A phenylalanine sits on a strand of our target, with a glutamate nearby on the same stretch of chain and leucine-rich helices alongside. The target is the acetyltransferase Pat from Comamonadaceae, and we approach this site with a 70-residue minibinder.

Here is the target: MQQPARPAVFIRRVRTEDAQTMQIFLLGLSVPSRRNRFHGGISGAPPKLVAYLVNADGIRHSAWVACIWGADGEEIIGEAGWFVVDTERGSAELALSVLDGWQGTGVASRLMTTLMAGARDAGLRHLYGDVLDANRRMLAFMRKHGLEPGFDEPPDRGVERVSCELT

And here is the starting binder: MKIETEGNNILFRAAEIVFEDELKKAYREIRRKYPKHRKELRFFLRFNEEGELEFVAKLRGKLIFRLILK

Backbone model:
């Protein structure tokens, strides 16, 4: 029995029209089987959380989505962005999520490259992420993209802060 | 304030931003209610079986507080 090839993935900025597909994506991160069964009518992420995510202003935060074409239109399978935490220093925290079925396919790297280019274009000077110490795969991924442990100690045990300077 | 999450990253990081005031208020109230156990308290953001976003606190594995974030 031959399995179908994976659909092509494309990356774009998040749009306000993404609210429903974003809702499905967010549920897929926490309850994968529920994502597949409940289109449009599910109790899920709070409306103001979804609104925050799809209404990125490019100033306080910005976001990109990785998408495929499904039977009923575009489906979000990953999201990445940055959130400004210190405007004077130009520092932002990055966040990145990819559905389990799409991990290890290069999508995360494409999202990271895109968000870093977006951060440079926005004039940010520093990006950082907080990663659990035990998550060696994510730490290696961050290091691959130039984020390394800094001089500052993280505020919590079991968490490693990795960062880079943007030029 | 340390909040543990079941999945990764973008969803829960955004939730911490959007619900910051609610989370800080609940976090402080719980720590005040259990002053002798502050180091044993664990705080979580997660989706429940109904698909709702909830903030929970546990003490020694037992759920002692739950707040549905809307």
């Amino acid at each position: 029995m031959q399995q179908p090839a994976r659909p092509a993935v494309f990356i774009r900025r998040v749009r306000t029209e993404d609210a429903q597909t974003m809702q499905i994506f967010l549920l897929g991160l926490s309850v994968p089987s529920r994502r597949n069964r409940f289109h449009g009518g599910i109790s899920g992420a709070p409306p103001k959380l979804v609104a925050y995510l799809v209404n990125a202003d490019g100033i306080r935060h910005s976001a990109w989505v990785a998408c495929i074409w499904g039977a009923d239109g575009e489906e979000i399978i990953g999201e990445a962005g940055w959130f400004v935490v210190d405007t004077e220093r130009g520092s932002a925290e990055l966040a990145l999520s990819v559905l389990d079925g799409w991990q290890g396919t290069g999508v995360a790297s494409r999202l990271m490259t895109t968000l870093m280019a977006g951060a440079r274009d926005a004039g940010l000077r520093h990006l950082y992420g907080d990663v659990l110490d035990a998550n060696r795969r994510m730490l290696a991924f961050m290091r691959k993209h130039g984020l390394e442990p800094g001089f500052d100690e993280p505020p919590d045990r079991g968490v490693e802060r990795v960062s880079c300077e943007l030029t | 304030m340390k909040i543990e999450t079941e999945g990764n990253n973008i969803l829960f990081r955004a939730a911490e931003i959007v619900f910051e005031d609610e989370l800080k208020k609940a976090y402080r109230e719980i720590r005040r209610k259990y002053p002798k156990h502050r180091k044993e308290l664990r705080f979580f953001l997660r989706f429940n079986e109904e698909g709702e976003l909830e903030f929970v606190a546990k003490l020694r594995g037992k759920l002692i507080f739950r707040l549905i974030l809307k």

Every structure and every effect on binding you will hear about is computed, and none is measured.

That phenylalanine is target F83. The binder lays its first helix across it and across target L49, Y52 and L53, while two binder strands reach target A45 and P46. We compare each mutant with the parent, meaning the best design so far, and replacements carry forward only when the mutant outperforms it.

We begin with E50->K, in a binder loop where the glutamate grazes target R34 and S43. Predicted affinity is about the same. K50 makes a backbone hydrogen bond with target S43, and binder K2 gains a salt bridge to target D156, but these bring no evident benefit. The position seems to accept either charge.

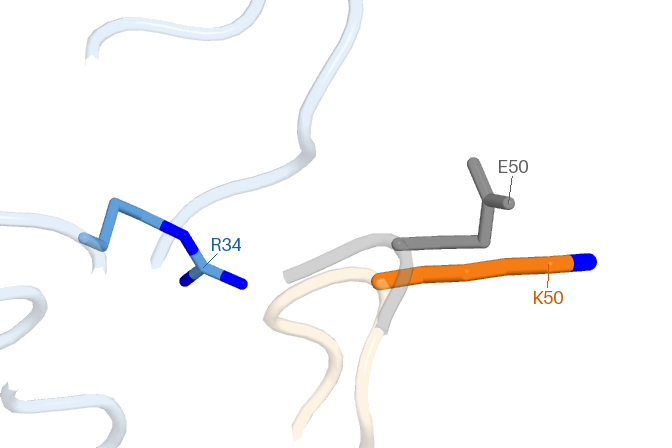
E50->K beside target R34, with the old side chain gray, the new one orange and the target blue. Here and below, any dashes link polar atoms that lie close in one sampled model; the description keeps to bonds found in a majority of the models.

Now take F19->S. This phenylalanine, on the binder's first helix, rests against target P46 and K48. The mutant is predicted to bind far more weakly, and it has no reliable placement on the target. A ring can cover a proline and the hydrocarbon stem of a lysine, and serine is probably too small and polar for that job.

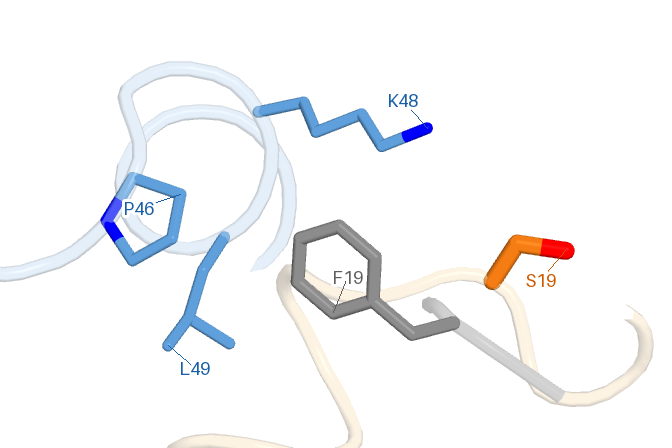
F19->S laid onto the parent's pose, with target P46, K48 and L49.

On the same helix, consider I10->V + A15->S. Binder I10 lies against target E79, F83 and A95, with a backbone hydrogen bond to S97, and binder A15 touches target L49. Predicted affinity is much lower, with no trustworthy pose to inspect. Valine removes a carbon and serine puts a hydroxyl beside a leucine, so either could spoil the nonpolar fit.

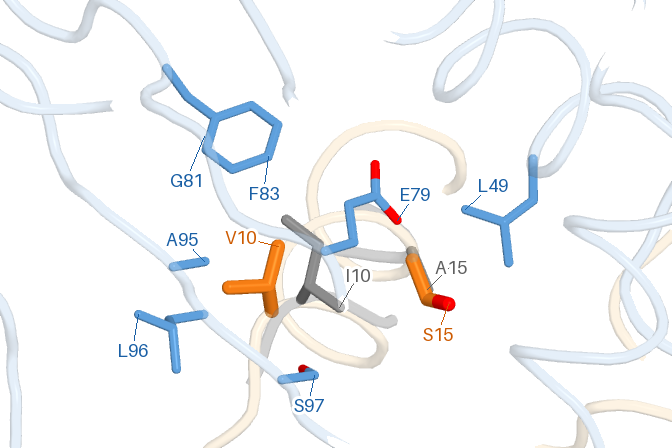
I10->V + A15->S on the parent's pose, with target L49, E79, F83 and A95.

Next comes I17->V + E22->P. Binder I17 touches target Y52 and F83, and binder E22 forms a salt bridge with target K48. This one underperforms in silico. The valine reaches only Y52, and the proline makes no lasting contact. The cost could lie in the reduced packing, the missing charge pair or proline's poor fit in a helix.

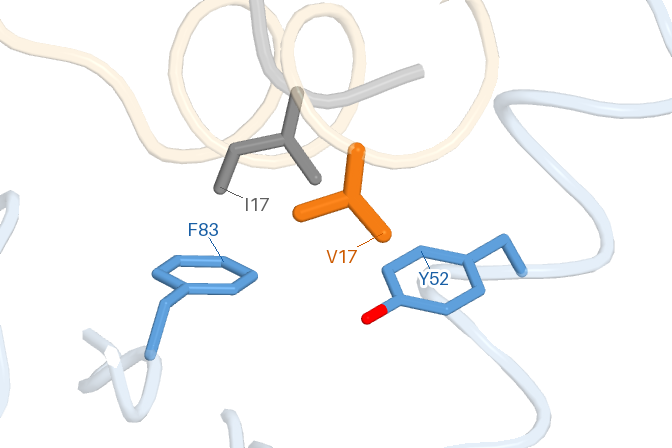
I17->V with target Y52 and F83.

What about I10->H + I17->M? Both binder isoleucines touch target F83, the first also meeting E79 and A95, the second Y52. Predicted affinity is lower. Histidine keeps those neighbors, adds target L53 and hydrogen-bonds to E79, while methionine loses Y52. Elsewhere, binder F47 leaves target S30 and binder E49 loses its bond to target R34. Apparently the new contacts do not make up for the losses.

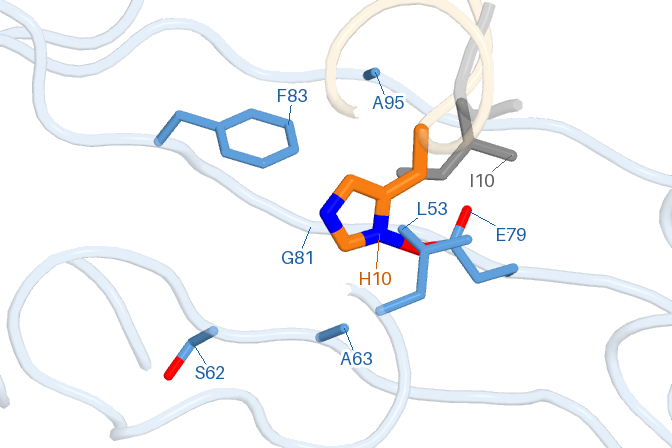
I10->H among target L53, E79, F83 and A95.

With N9->L + K70->F we move to the binder's loops. N9 brushes target A95, L96 and S97, and K70 brushes target P46 and K48. The mutant underperforms badly in silico and finds no dependable pose. Such light contacts hardly explain that, although both replacements put a greasy side chain where a polar one was.

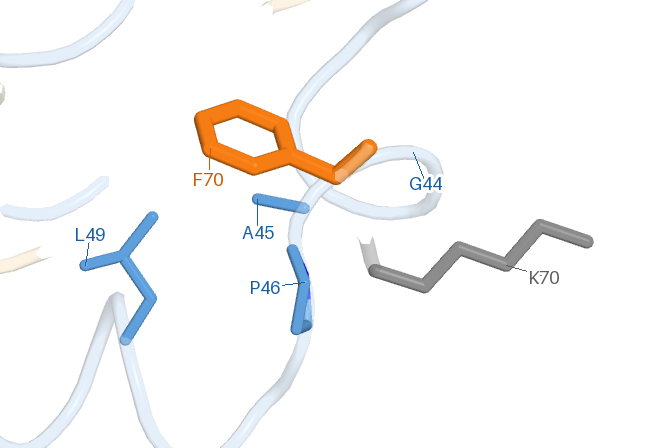
K70->F near target G44, A45, P46 and L49.

Now L11->F + E50->K. Binder L11, on the first helix, touches target L26, and E50 is the loop residue grazing target R34 and S43. This mutant is predicted to bind more tightly, and it becomes the parent with both replacements. The ring spreads over target M22, F25, L26 and L53, K50 skims target S43 and G44, and binder F47 trades target S30 for L26. Since E50->K alone changes little, the likely contributor is the phenylalanine, covering more of a hydrophobic patch.

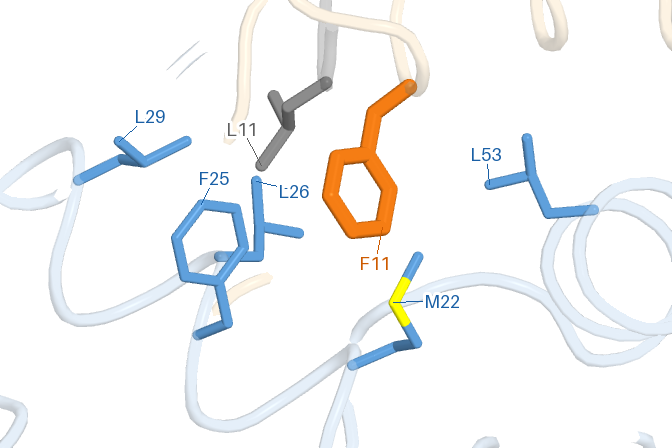
L11->F among target M22, F25, L26, L29 and L53.

From this parent comes F11->Q + E22->V, replacing the ring on that patch and the binder's partner for target K48. Predicted affinity is far lower, and the placement becomes uncertain. A polar amide among hydrophobic residues and a lost salt bridge are both plausible causes.

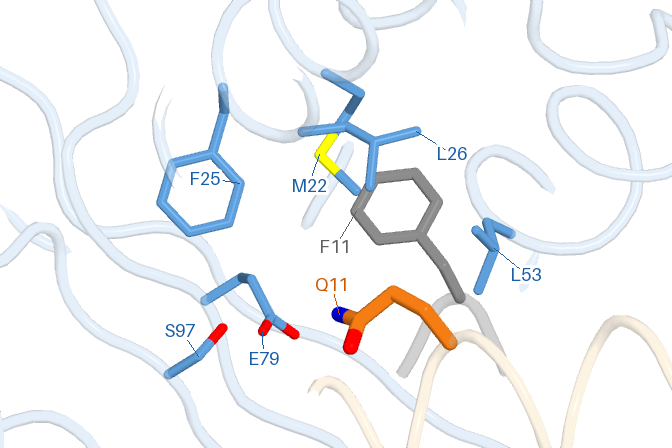
F11->Q on the parent's pose, with target M22, F25, L26 and L53.

Turn to the binder's strands, with F47->Y + E52->Q. F47 sits against target L26 and A45, while E52 only just reaches target G44. The pair is predicted to bind much more weakly, with no credible pose. Perhaps tyrosine's hydroxyl is hard to bury there, but we cannot separate that from the loss of the glutamate.

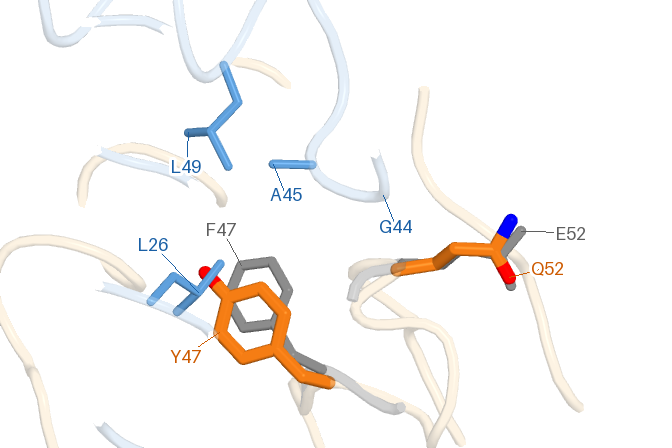
F47->Y + E52->Q on the parent's pose, with target L26, G44, A45 and L49.

F47->H + E49->K changes the same ring, along with a binder loop residue whose backbone hydrogen-bonds to target R34. It underperforms by a wide margin in silico, again without a reliable structure. Histidine is smaller and more polar than phenylalanine, and lysine brings positive charge near an arginine. Either might be responsible.

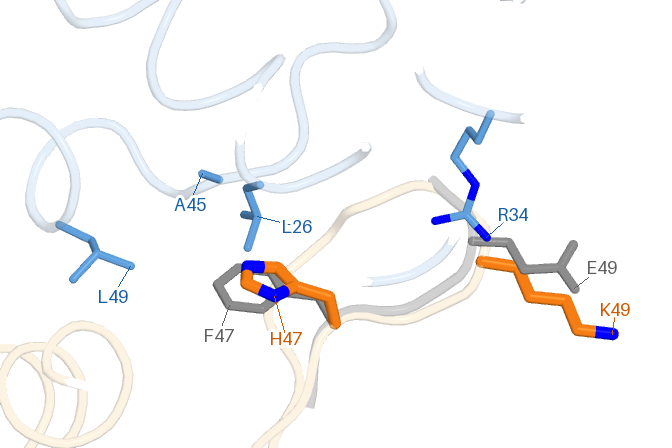
F47->H + E49->K on the parent's pose, with target L26, R34, A45 and L49.

Here is a single replacement, L53->V. This is the binder's own L53, on its second strand, leaning on target P46. Predicted affinity is much lower. The binder shifts, and the valine's backbone pairs with that of target H39. Binder N9 loses the contact it has in the parent with target L29, and binder F47 leaves target A45. Leucine's extra reach seems to help hold the whole arrangement in place.

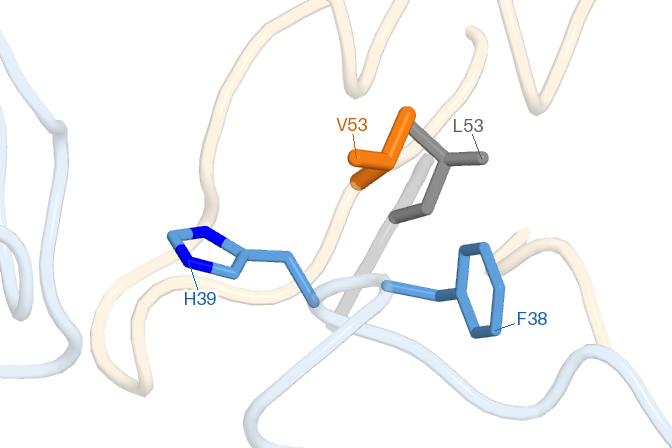
L53->V with target F38 and H39, the parent laid onto the new pose.

Then we have F47->N + L69->I, replacing the ring on target L26 and A45 and a leucine near the binder's end that grazes target P46. The mutant is predicted to bind far more weakly. In a shifted pose, N47 meets target G40 and I69 still grazes P46, while the binder loses its N9 contact with target L29 and its salt bridge to target K48. Every more polar substitute for F47 has now accompanied a large drop, which suggests a need for a nonpolar ring, though none is tested alone.

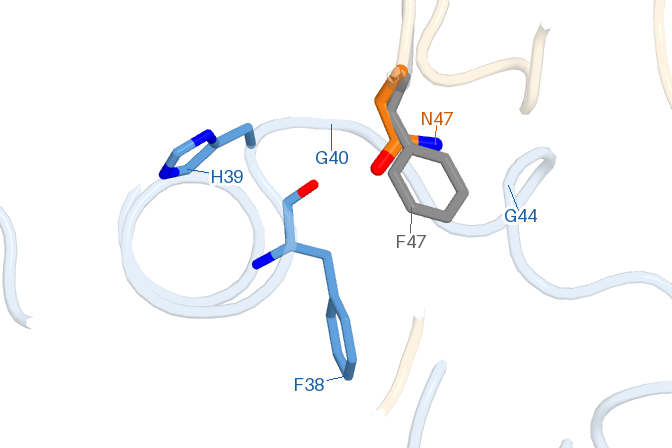
F47->N with target F38, H39, G40 and G44, the parent laid onto the new pose.

Back on the helix, take I10->H + R13->V. In this parent, I10 nestles among target L53, E79, A80, F83 and A95, and R13 lies along target F83 and forms a salt bridge with E93. Predicted affinity falls steeply, and no pose is convincing. Two contacts with F83 are altered at once, and valine cannot pair with a glutamate, so both replacements may contribute.

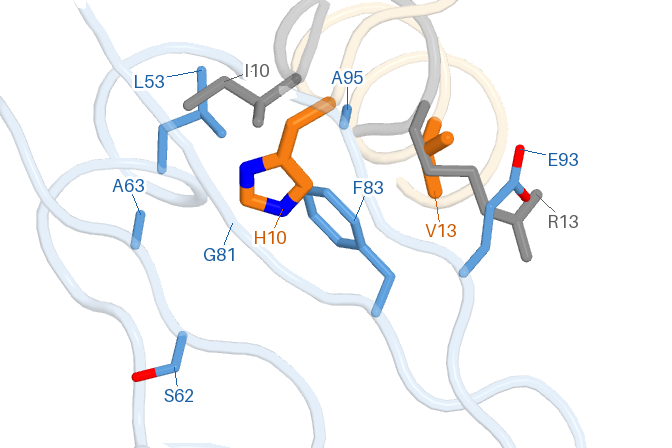
I10->H + R13->V on the parent's pose, with target L53, F83, E93 and A95.

Try F11->V + E52->D. The binder's ring covers target M22, F25, L26 and L53, and its glutamate skims target G44. In silico, this mutant is about level with the parent, which stays. Valine keeps only L26, and binder N9, I10 and F47 each lose some packing, but D52 gains a hydrogen bond to target S43. That bond may offset the losses, or position 11 may tolerate a small side chain provided it is hydrophobic.

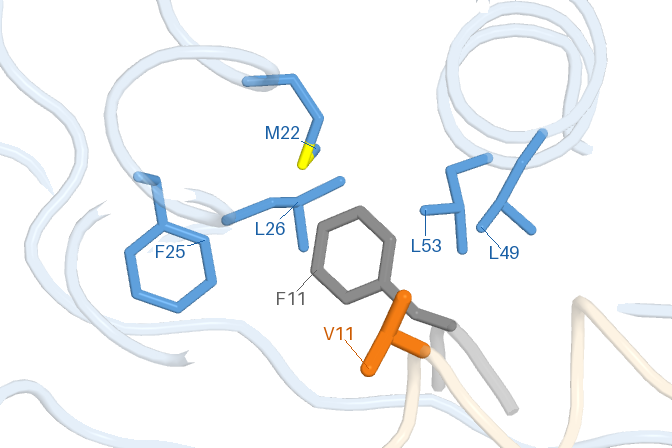
F11->V among target M22, F25, L26, L49 and L53.

Next is F12->Y + E16->Q, at two positions on the binder's first helix that have no consistent contact with the target. The mutant outperforms the parent in silico, so both replacements carry forward. Neither new residue makes a consistent contact either, and the interface does not explain the gain.

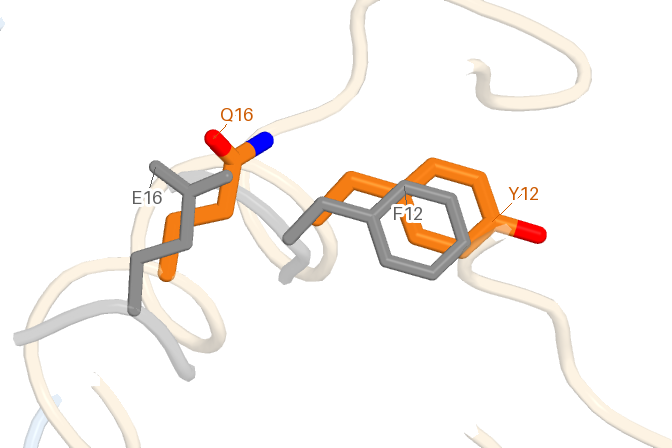
F12->Y + E16->Q, with no target residue close enough to draw.

Now N9->S, in the binder loop just before that helix, where the asparagine rests on target L29. Predicted affinity is higher, and this is our new parent. The serine hydrogen-bonds to target E79, and binder F11 gains target L49. With only one replacement we can assign the credit, and the likely reason is that a small hydroxyl suits the carboxylate and lets the helix settle.

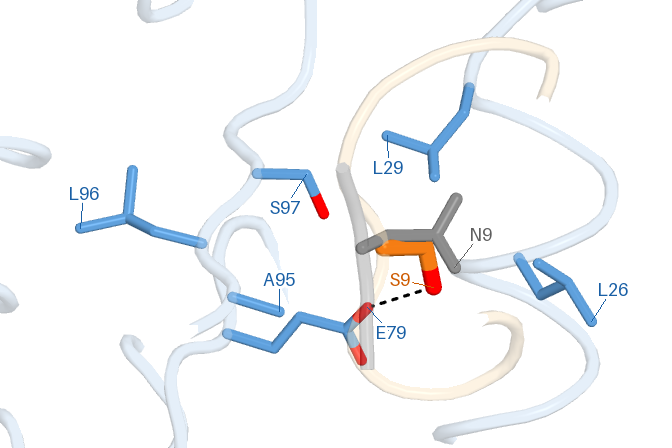
N9->S with target L29, E79, A95, L96 and S97.

Consider N8->P + F19->Y. Binder N8, in the same loop, pairs backbone to backbone with target L96, and binder F19 covers target P46 and K48. The mutant is predicted to bind more weakly. Both new residues keep those contacts, and binder F11 adds target A45, but hydrogen bonds disappear between binder K2 and target R157 and between binder G51 and target A45. A stiffer loop or the added hydroxyl may be disturbing the fit at a distance.

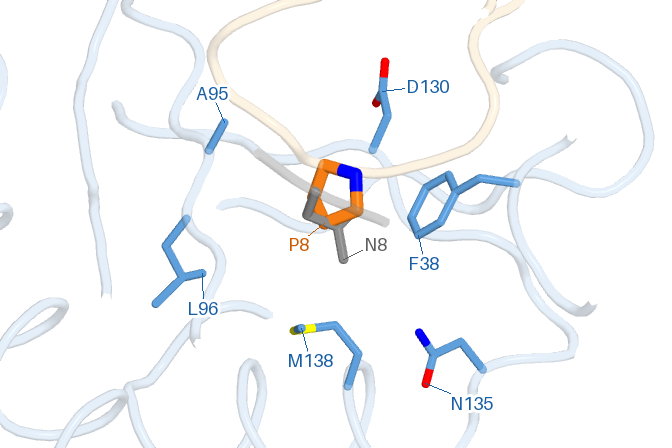
N8->P near target A95, L96, N135 and M138.

H37->Y + L67->E changes a binder loop and the third strand, at positions with no regular target partner. Predicted affinity is essentially unchanged. The new residues find no partner either, which is probably why they matter so little.

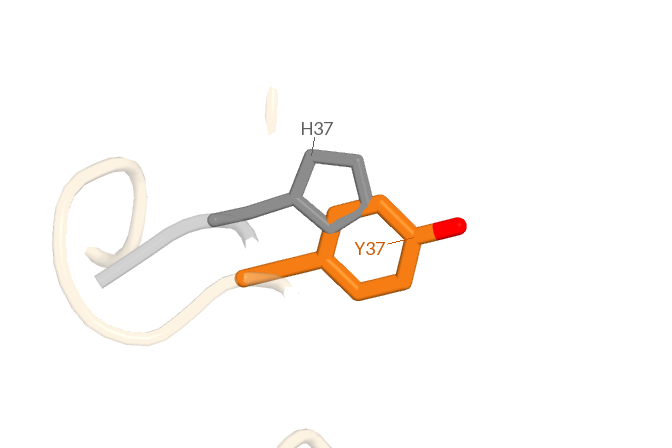
H37->Y, with no target residue near enough to show.

And L67->E by itself, at that same strand position away from the target? It performs on a par with the parent in silico. The glutamate stays out of the interface, and although binder F47 picks up target L49, the parent remains.

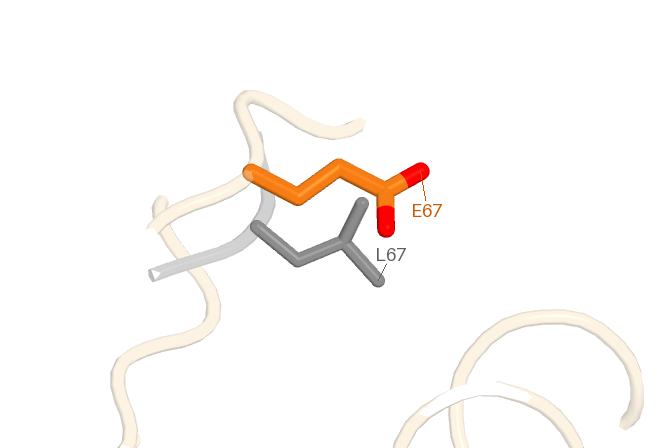
L67->E, with no target residue within drawing distance.

The best design, then, carries N9->S + L11->F + F12->Y + E16->Q + E50->K. It is predicted to bind far more tightly than the starting binder, and its interface is modelled with confidence.

Here is its sequence: MKIETEGNSIFYRAAQIVFEDELKKAYREIRRKYPKHRKELRFFLRFNEKGELEFVAKLRGKLIFRLILK

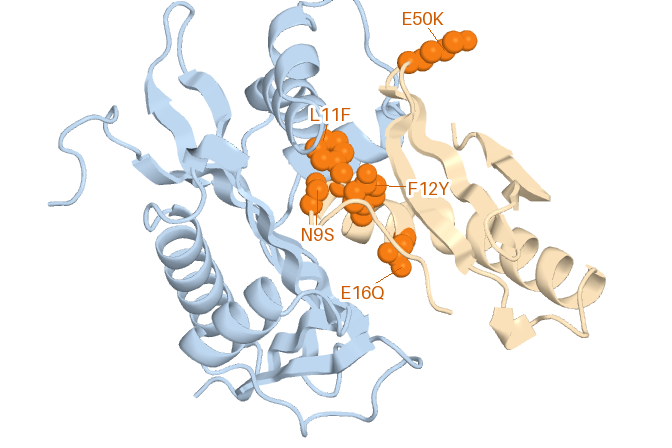
The final complex, with the target pale blue, the binder pale orange and the side chains that differ from the start as orange spheres.

So what does this target want? The predictions favor a helix with a hydrophobic face. Binder I10, A14 and I17 gather around target F83, binder A15 and V18 meet target L49, and binder F19 covers target P46 and K48. Position 11 favors a nonpolar side chain against target L26: phenylalanine appears better than leucine, though valine holds level when paired with D52. Beside the helix, binder F47 rests on target L26 and A45, and binder L53 on target P46.

Around that core, the favored design offers polar partners: a small hydrogen-bonding serine at binder position 9 for target E79, binder R13 for target E93, and binder E22 for target K48. Binder positions 50 and 67 tolerate a change of charge.

As for what to avoid, the clearest predicted penalties come from shrinking binder F19 to serine or binder L53 to valine. The paired replacements also argue, less directly, against polar side chains at binder positions 10, 11 and 47, prolines at 8 and 22, and giving up either salt bridge.